How does a small protein grip a surface where hydrophobic side chains lie among lysines and arginines? It has to cover the greasy patches while accommodating the charges beside them. That is the problem posed by this largely helical site on ribosomal protein uL13 from Picrophilus torridus.

The target sequence: MIYIDASNHIYGRLSSYVAKKLLNGESITIVNASKVVITGRKEFIIDKFNNLRNTGSIRKGPYYPKTADRILKRSIGDMLPKKKTHGMEALKRCMVYANVPKSLENKNFERIESAMNKKVTGFITLGEISKILGETYE

Our starting binder, a nanobody: QVQLVESGGGLVRTGGSLRLSCAASGSTSGNYTIKWYRQAPGLQREWIATIDFLGTTVYASSVEGRFTGSRENEETVYLYLNNLEPEDTAVYYCEVTDRRSRESYWGQGTQVTVSS

In silico complex, binder last:
Amino acid sequence: MIYIDASNHIYGRLSSYVAKKLLNGESITIVNASKVVITGRKEFIIDKFNNLRNTGSIRKGPYYPKTADRILKRSIGDMLPKKKTHGMEALKRCMVYANVPKSLENKNFERIESAMNKKVTGFITLGEISKILGETYE
Amino acid sequence: QVQLVESGGGLVRTGGSLRLSCAASGSTSGNYTIKWYRQAPGLQREWIATIDFLGTTVYASSVEGRFTGSRENEETVYLYLNNLEPEDTAVYYCEVTDRRSRESYWGQGTQVTVSS
Repeated sequence: MIYIDASNHIYGRLSSYVAKKLLNGESITIVNASKVVITGRKEFIIDKFNNLRNTGSIRKGPYYPKTADRILKRSIGDMLPKKKTHGMEALKRCMVYANVPKSLENKNFERIESAMNKKVTGFITLGEISKILGETYE
Repeated sequence: QVQLVESGGGLVRTGGSLRLSCAASGSTSGNYTIKWYRQAPGLQREWIATIDFLGTTVYASSVEGRFTGSRENEETVYLYLNNLEPEDTAVYYCEVTDRRSRESYWGQGTQVTVSS
């Protein structure tokens, strides 16, 4: 079991790392998914996620995850070969939390150095994206 | 409907390189996650790489370190095949799965042949 604190990890690099570990048979628990970052221009990134919500041309309430944990888990799942039993079973061994749940407060969490964000500007968190995607009544 | 076209295949010698491309077009926004597969004669189709809508890549262990995927734009990705071996001889396909309906769209494939 690998425990990862996802704070300040680059979304794509972390997703790729986790997907590889899952395919190798590892089980992974990720906390602080809300603090995962996507580097780049905020408007461009927000547009990409809005386009994901608008799947197809017909708006009948298409489902797209709004919480950071589900967004990250879907990203990891999208990396995997979904039609193979191996890929579907691999994703079941991955647990993702937006924050740190009480039951895991005393775990020793790893950070994946190769996936750490080194920028001081030019990024947006999954928490911020989740807030934007959840604001449909404003 | 998504239309997929692979290109860039050919005959190369062992140790050679090729660049494959996959162009996806259709009625959607063009924010596709594109997966590469290959099928060697007499074998099942094998997943080899994924390039997501943000350009993030994941590789199967059989090709990691030798193949590199990149996203050119919303509709086009490349797969760079380096240090090719005869075992890499196959028809290479790209695939897009609709995230909601789970329908898969496939290209016709492009042949890669690696000679000794």

Every structure and every shift in binding here comes from computation, not experiment. Numbering runs sequentially along each chain, without an antibody scheme.

At the start, the binder's CDR2 loop lies across target Tyr11, Phe49, Leu52 and Met79, while framework glutamates pair with target Lys20 and Lys48. All changes are to the binder, and each variant is built on and compared with the running best.

## Variant 1

We change aspartate 52 to asparagine and threonine 57 to aspartate, both in CDR2. Predicted binding is much weaker, so the starting design stays. Binder Asp52 had rested on target Met79, and the backbone of Thr57 had hydrogen-bonded to target Ser16. No reliable pose emerges to explain the loss.

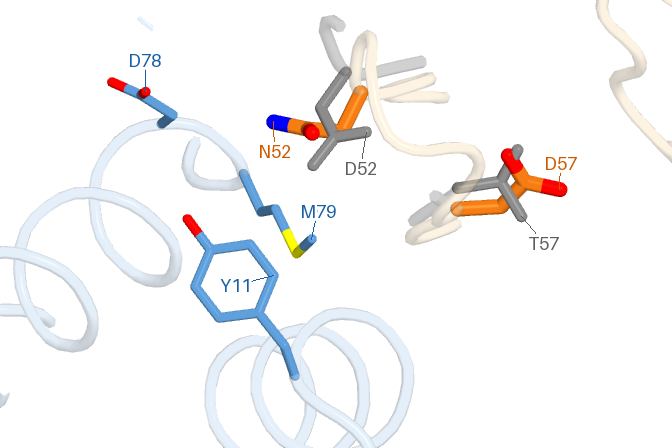
Aspartate 52 to asparagine and threonine 57 to aspartate, with target Tyr11, Asp78 and Met79; old side chains are gray, new ones orange and target residues blue. Each close-up shows one of several predicted models, with close polar atoms joined by dashes; the text goes by what most predictions agree on, which may be fewer bonds.

## Variant 2

In CDR3, arginine 99 to tyrosine and arginine 100 to phenylalanine are predicted to be tolerated, with no clear gain, and are not kept. Tyr99 replaces a like-charge encounter with target Arg74 by packing and a hydrogen bond, but gives up target Leu52. Phe100 retains target Thr55. Gains and losses may cancel.

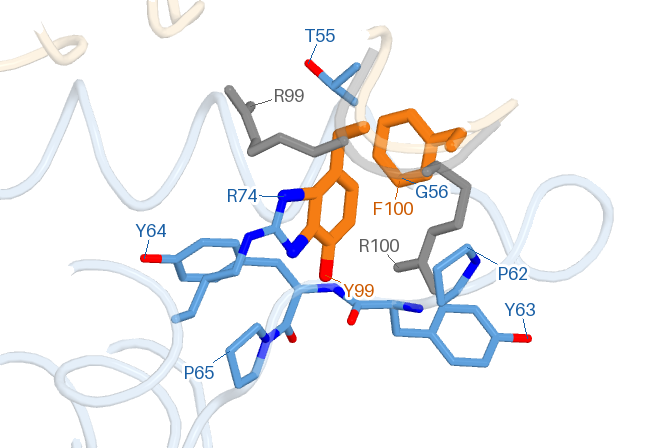
Arginine 99 to tyrosine and arginine 100 to phenylalanine, with target Thr55, Pro62 and Arg74.

## Variant 3

Next come threonine 33 to phenylalanine and lysine 35 to asparagine in CDR1, with threonine 50 to valine and tyrosine 59 to arginine in CDR2. Predicted affinity decreases, and we discard them. Binder Lys35 and Thr50 had hydrogen-bonded to the target backbone at Leu80 and Met79. Valine lacks the necessary hydroxyl, but without a dependable pose that explanation is tentative.

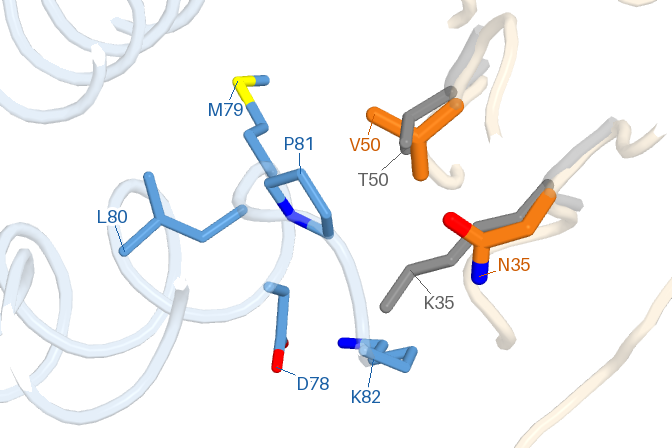
Threonine 50 to valine and lysine 35 to asparagine, with target Asp78 through Lys82.

## Variant 4

With arginine 99 to isoleucine and serine 101 to threonine, the modelled interaction gets stronger, giving a new running best. Ile99 keeps the packing on target Leu52 and makes a backbone hydrogen bond to target Arg74, plausibly with less repulsion. Binder Arg100 now also reaches that leucine. Position 101 makes no lasting contact either way.

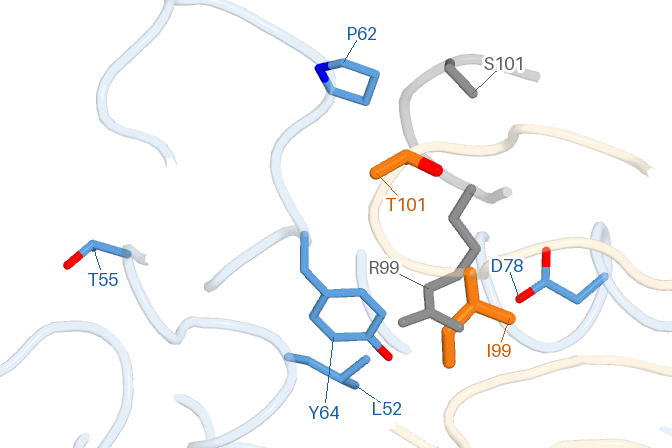
Arginine 99 to isoleucine and serine 101 to threonine, with target Leu52, Tyr64 and Asp78.

## Variant 5

Phenylalanine 53 to leucine, with tyrosine 59 to lysine, is predicted to be damaging and is dropped. The binder's Phe53 ring lay against target Lys48, Phe49 and Leu52; leucine holds none of them, perhaps being too small. Position 59 only grazes target Lys20, before and after.

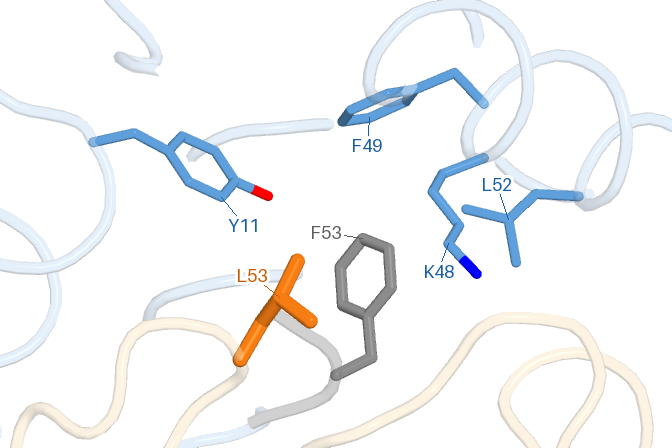
Phenylalanine 53 to leucine, with target Lys48, Phe49 and Leu52.

## Variant 6

Changing phenylalanine 53 to proline and leucine 54 to methionine is expected to reduce affinity, so neither stays. Proline loses the ring's contacts. Met54 merely brushes target Lys48, where leucine also covered target Tyr11 and Ile38, and binder Lys35 loses its hydrogen bond. The hydrophobic patch seems poorly filled.

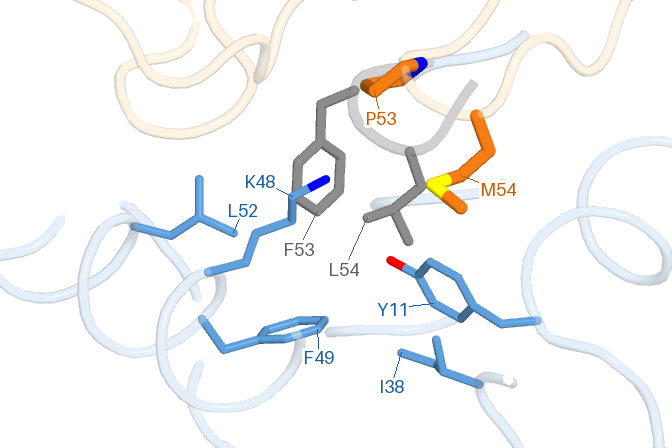
Leucine 54 to methionine and phenylalanine 53 to proline, with target Tyr11, Ile38 and Phe49.

## Variant 7

For lysine 35 to tryptophan and leucine 54 to tryptophan, predicted binding is weaker, and the running best stands. Both rings find packing, Trp35 along target Asp78 to Pro81 and Trp54 additionally on target Phe49. But binder Phe53 loses that phenylalanine, hydrogen bonds to target Leu80 and Ser16 disappear, and the salt bridge to target Lys48 breaks. Added bulk may displace existing contacts.

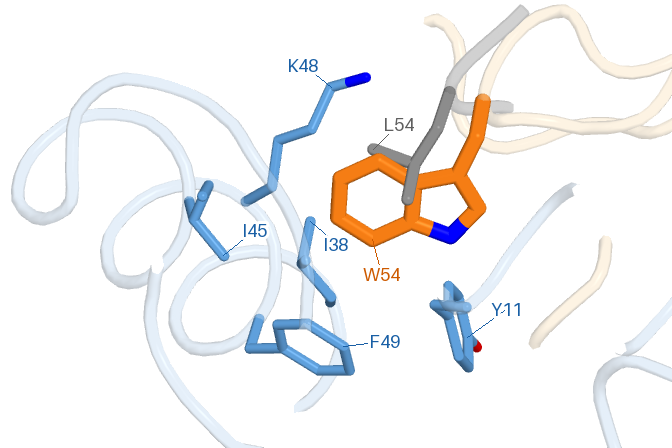
Leucine 54 to tryptophan, with target Tyr11, Ile38, Lys48 and Phe49.

## Variant 8

We try leucine 54 to tyrosine and arginine 100 to lysine. The modelled interaction gets weaker, and we leave both behind. Tyr54 keeps only target Tyr11, and Lys100 trades target Leu52 for Thr55. Binder Phe53 slips off target Phe49 and Leu52, again suggesting that a ring next door disturbs it.

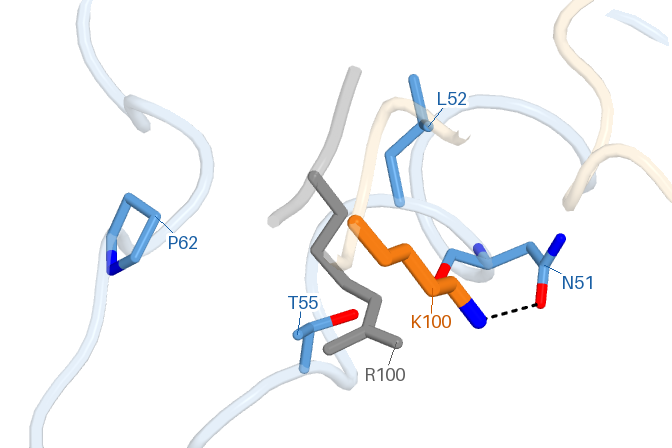
Arginine 100 to lysine, with target Leu52 and Thr55.

## Variant 9

Asparagine 31 to isoleucine, in CDR1, and phenylalanine 53 to tryptophan are together predicted to be advantageous, and both carry forward. Ile31 adds target Lys48 to its contact with Leu52. Trp53 releases that leucine but holds target Lys48 and Phe49. A lysine's hydrocarbon stem offers packing surface, which may suit both nonpolar newcomers.

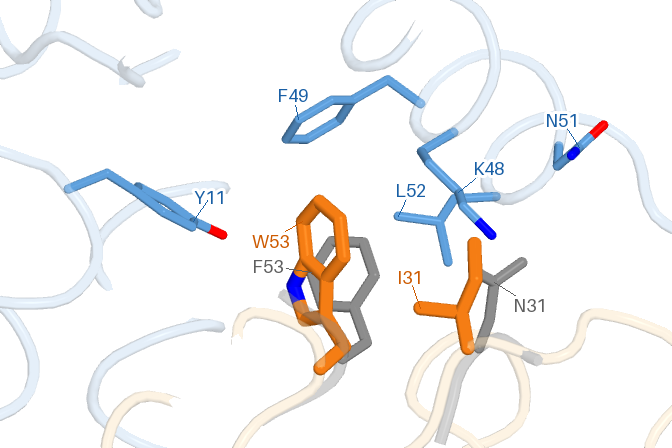
Phenylalanine 53 to tryptophan and asparagine 31 to isoleucine, with target Lys48, Phe49 and Leu52.

## Variant 10

With isoleucine 99 to valine and arginine 100 to tyrosine, predicted affinity decreases sharply; the pair is rejected. The old residues together touched target Leu52, Thr55 and Arg74. The variant has no trustworthy pose, leaving the cause open.

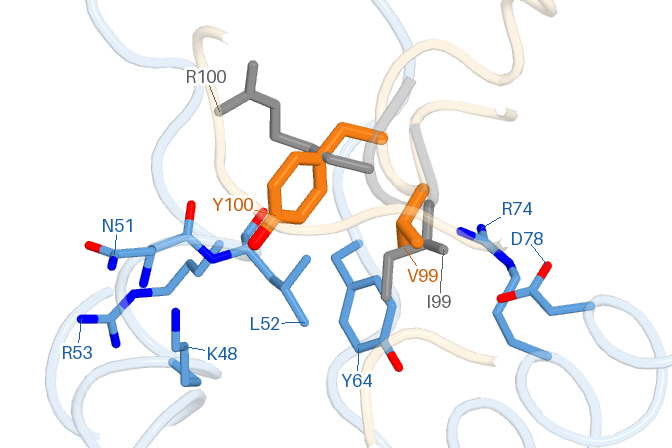
Arginine 100 to tyrosine and isoleucine 99 to valine, laid onto the earlier pose beside target Leu52 and Arg74.

## Variant 11

Threonine 57 to proline and isoleucine 99 to glutamine are expected to enhance affinity, and this becomes the running best. Pro57 preserves the backbone bond to target Ser16. Gln99 exchanges packing on target Leu52 for hydrogen bonds to target Arg74 and Asp78; a neutral amide, both donor and acceptor, could suit those opposite charges. Elsewhere, binder Tyr37 bonds to the backbone of target Lys82, and binder Trp53 gains target Tyr11.

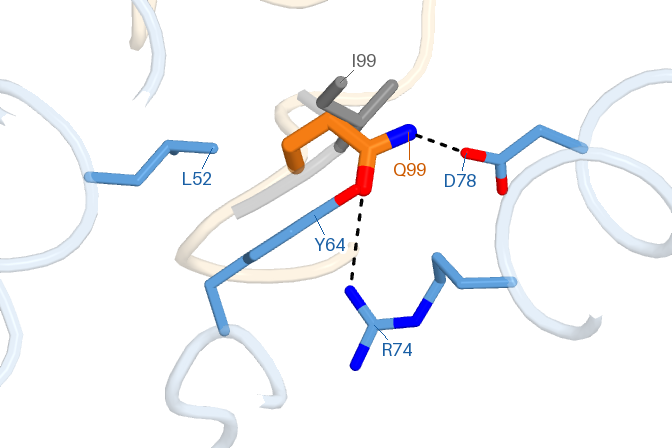
Isoleucine 99 to glutamine, with target Leu52, Arg74 and Asp78.

## Variant 12

Threonine 50 to lysine, with tryptophan 53 to tyrosine, is predicted to be severely damaging and goes no further. Thr50 had packed and hydrogen-bonded at target Met79, and Trp53 had done likewise at target Tyr11. Lysine may fit poorly against methionine, though no convincing pose is available to check.

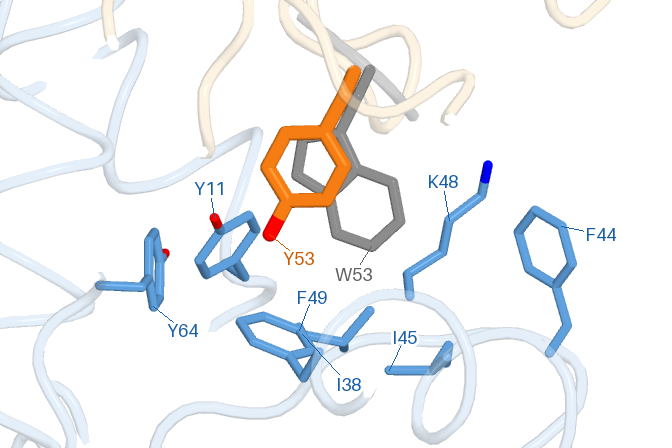
Tryptophan 53 to tyrosine, laid onto the earlier pose beside target Tyr11, Lys48 and Phe49.

## Variant 13

When we change tryptophan 53 to phenylalanine and valine 58 to alanine, predicted binding is far weaker, so we keep the running best. Phe53 regains target Leu52 but loses both packing and hydrogen bonding to target Tyr11. Ala58 no longer reaches target Lys20. Either shrinkage could matter, despite some new packing elsewhere.

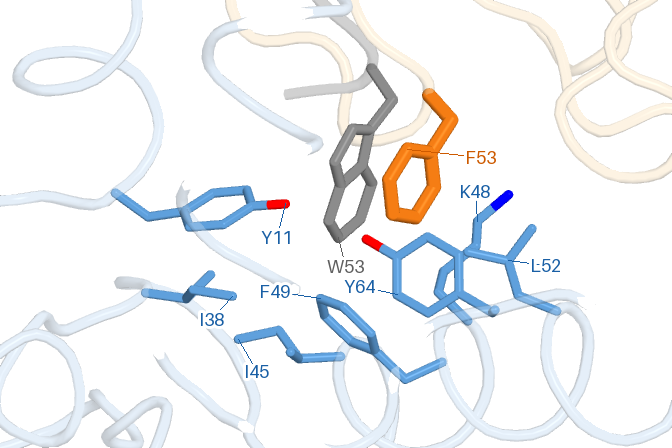
Tryptophan 53 to phenylalanine, with target Tyr11, Phe49 and Leu52.

## Variant 14

Here we combine glycine 30 to arginine, threonine 33 to isoleucine, threonine 50 to methionine and arginine 102 to threonine. The modelled interaction gets much weaker, and none is retained. Hydrogen bonds from position 30 to target Lys48 and from position 50 to target Met79 vanish. The pose shifts, and binder Trp47 leaves target Leu23. New packing on target Asp78 and one less positive charge near target Arg74 apparently cannot compensate.

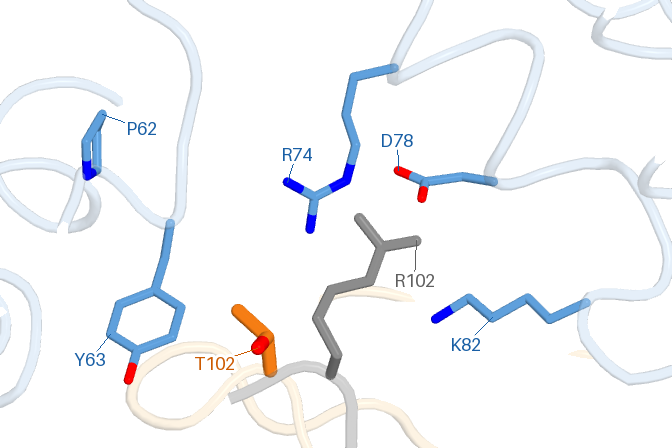
Arginine 102 to threonine, with target Tyr63 and Arg74.

## Variant 15

Aspartate 52 to serine, leucine 54 to histidine, proline 57 to leucine and threonine 101 to alanine are expected to reduce affinity greatly, and are set aside. The three original CDR2 residues had touched target Met79, Tyr11 and Ser16, respectively. With the new pose uncertain, we cannot apportion blame.

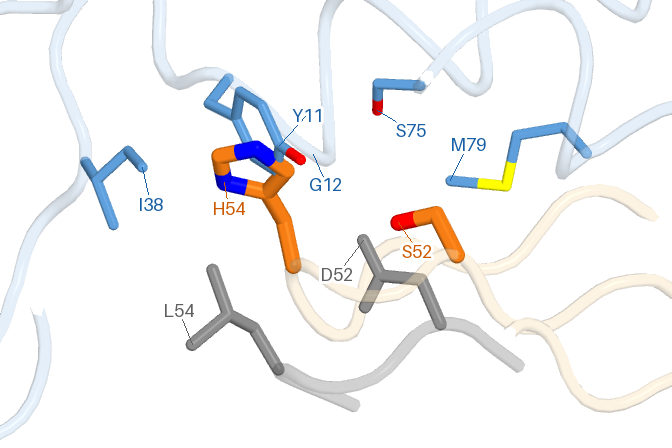
Leucine 54 to histidine and aspartate 52 to serine, laid onto the earlier pose beside target Tyr11 and Met79.

## Variant 16

We combine serine 29 to asparagine, glycine 30 to serine, isoleucine 34 to threonine and valine 58 to leucine. Predicted affinity increases, and all four are adopted. Leu58 keeps target Lys20 and Met79 but leaves Ser16, while the CDR1 replacements make glancing contact at most. Hydrogen bonds to target Lys48, Asp78 and Lys82 are lost, so the contacts do not explain the gain.

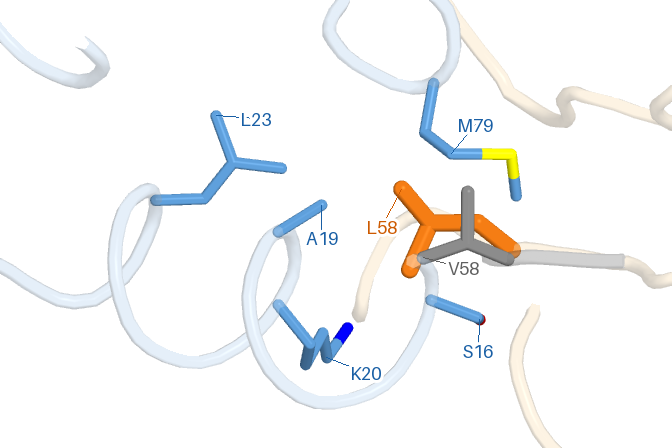
Valine 58 to leucine, with target Ser16, Lys20 and Met79.

## Variant 17

Leucine 58 to tyrosine and glutamine 99 to asparagine are predicted to be strongly damaging, and the running best holds. Leu58 had packed on target Lys20 and Met79, whereas Gln99 was only skimming the target. The ring may be too bulky, but there is no credible pose to confirm it.

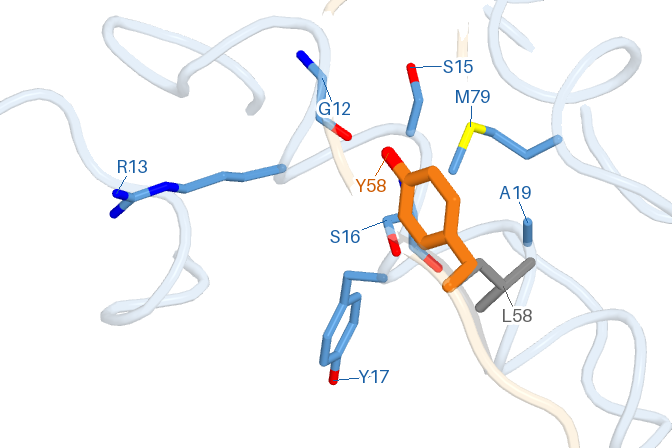
Leucine 58 to tyrosine, laid onto the earlier pose beside target Ser16, Ala19 and Met79.

## What the target asks for

The overall best is variant 16, with a confidently modelled interface and far stronger predicted binding than the start.

Its sequence: QVQLVESGGGLVRTGGSLRLSCAASGSTNSIYTTKWYRQAPGLQREWIATIDWLGTPLYASSVEGRFTGSRENEETVYLYLNNLEPEDTAVYYCEVTDQRTRESYWGQGTQVTVSS

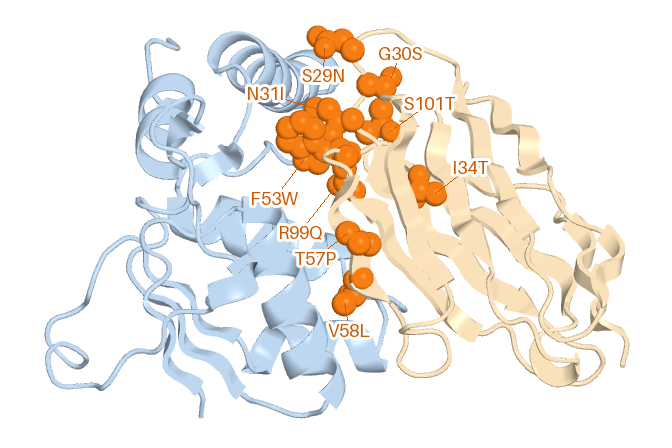
The final complex, target pale blue and binder pale orange, with side chains that differ from the start as orange spheres.

Because changes always came in groups, preferences at single positions remain inferences. The predictions favor an interface centered on CDR2: tryptophan at binder position 53 against target Lys48 and Phe49, leucine at 54 on target Tyr11, and a medium aliphatic side chain at 58 between target Lys20 and Met79. They also favor keeping binder Thr50 and Asp52 on that methionine, with Pro57 preserving the bond to target Ser16.

Around this core, the favored binder has Ile31 on target Lys48 and Leu52, Trp47 on target Leu23 and Pro81, Lys35 bonding to the target backbone, and Glu64 and Glu74 paired with target Lys20 and Lys48. At position 99, near target Arg74, glutamine or isoleucine appears preferable to arginine, though variants with other neutral residues brought no gain.

What the predictions discourage is shrinking position 53, putting rings at 54 or 58, and giving up the polar side chains at 35, 50 and 52.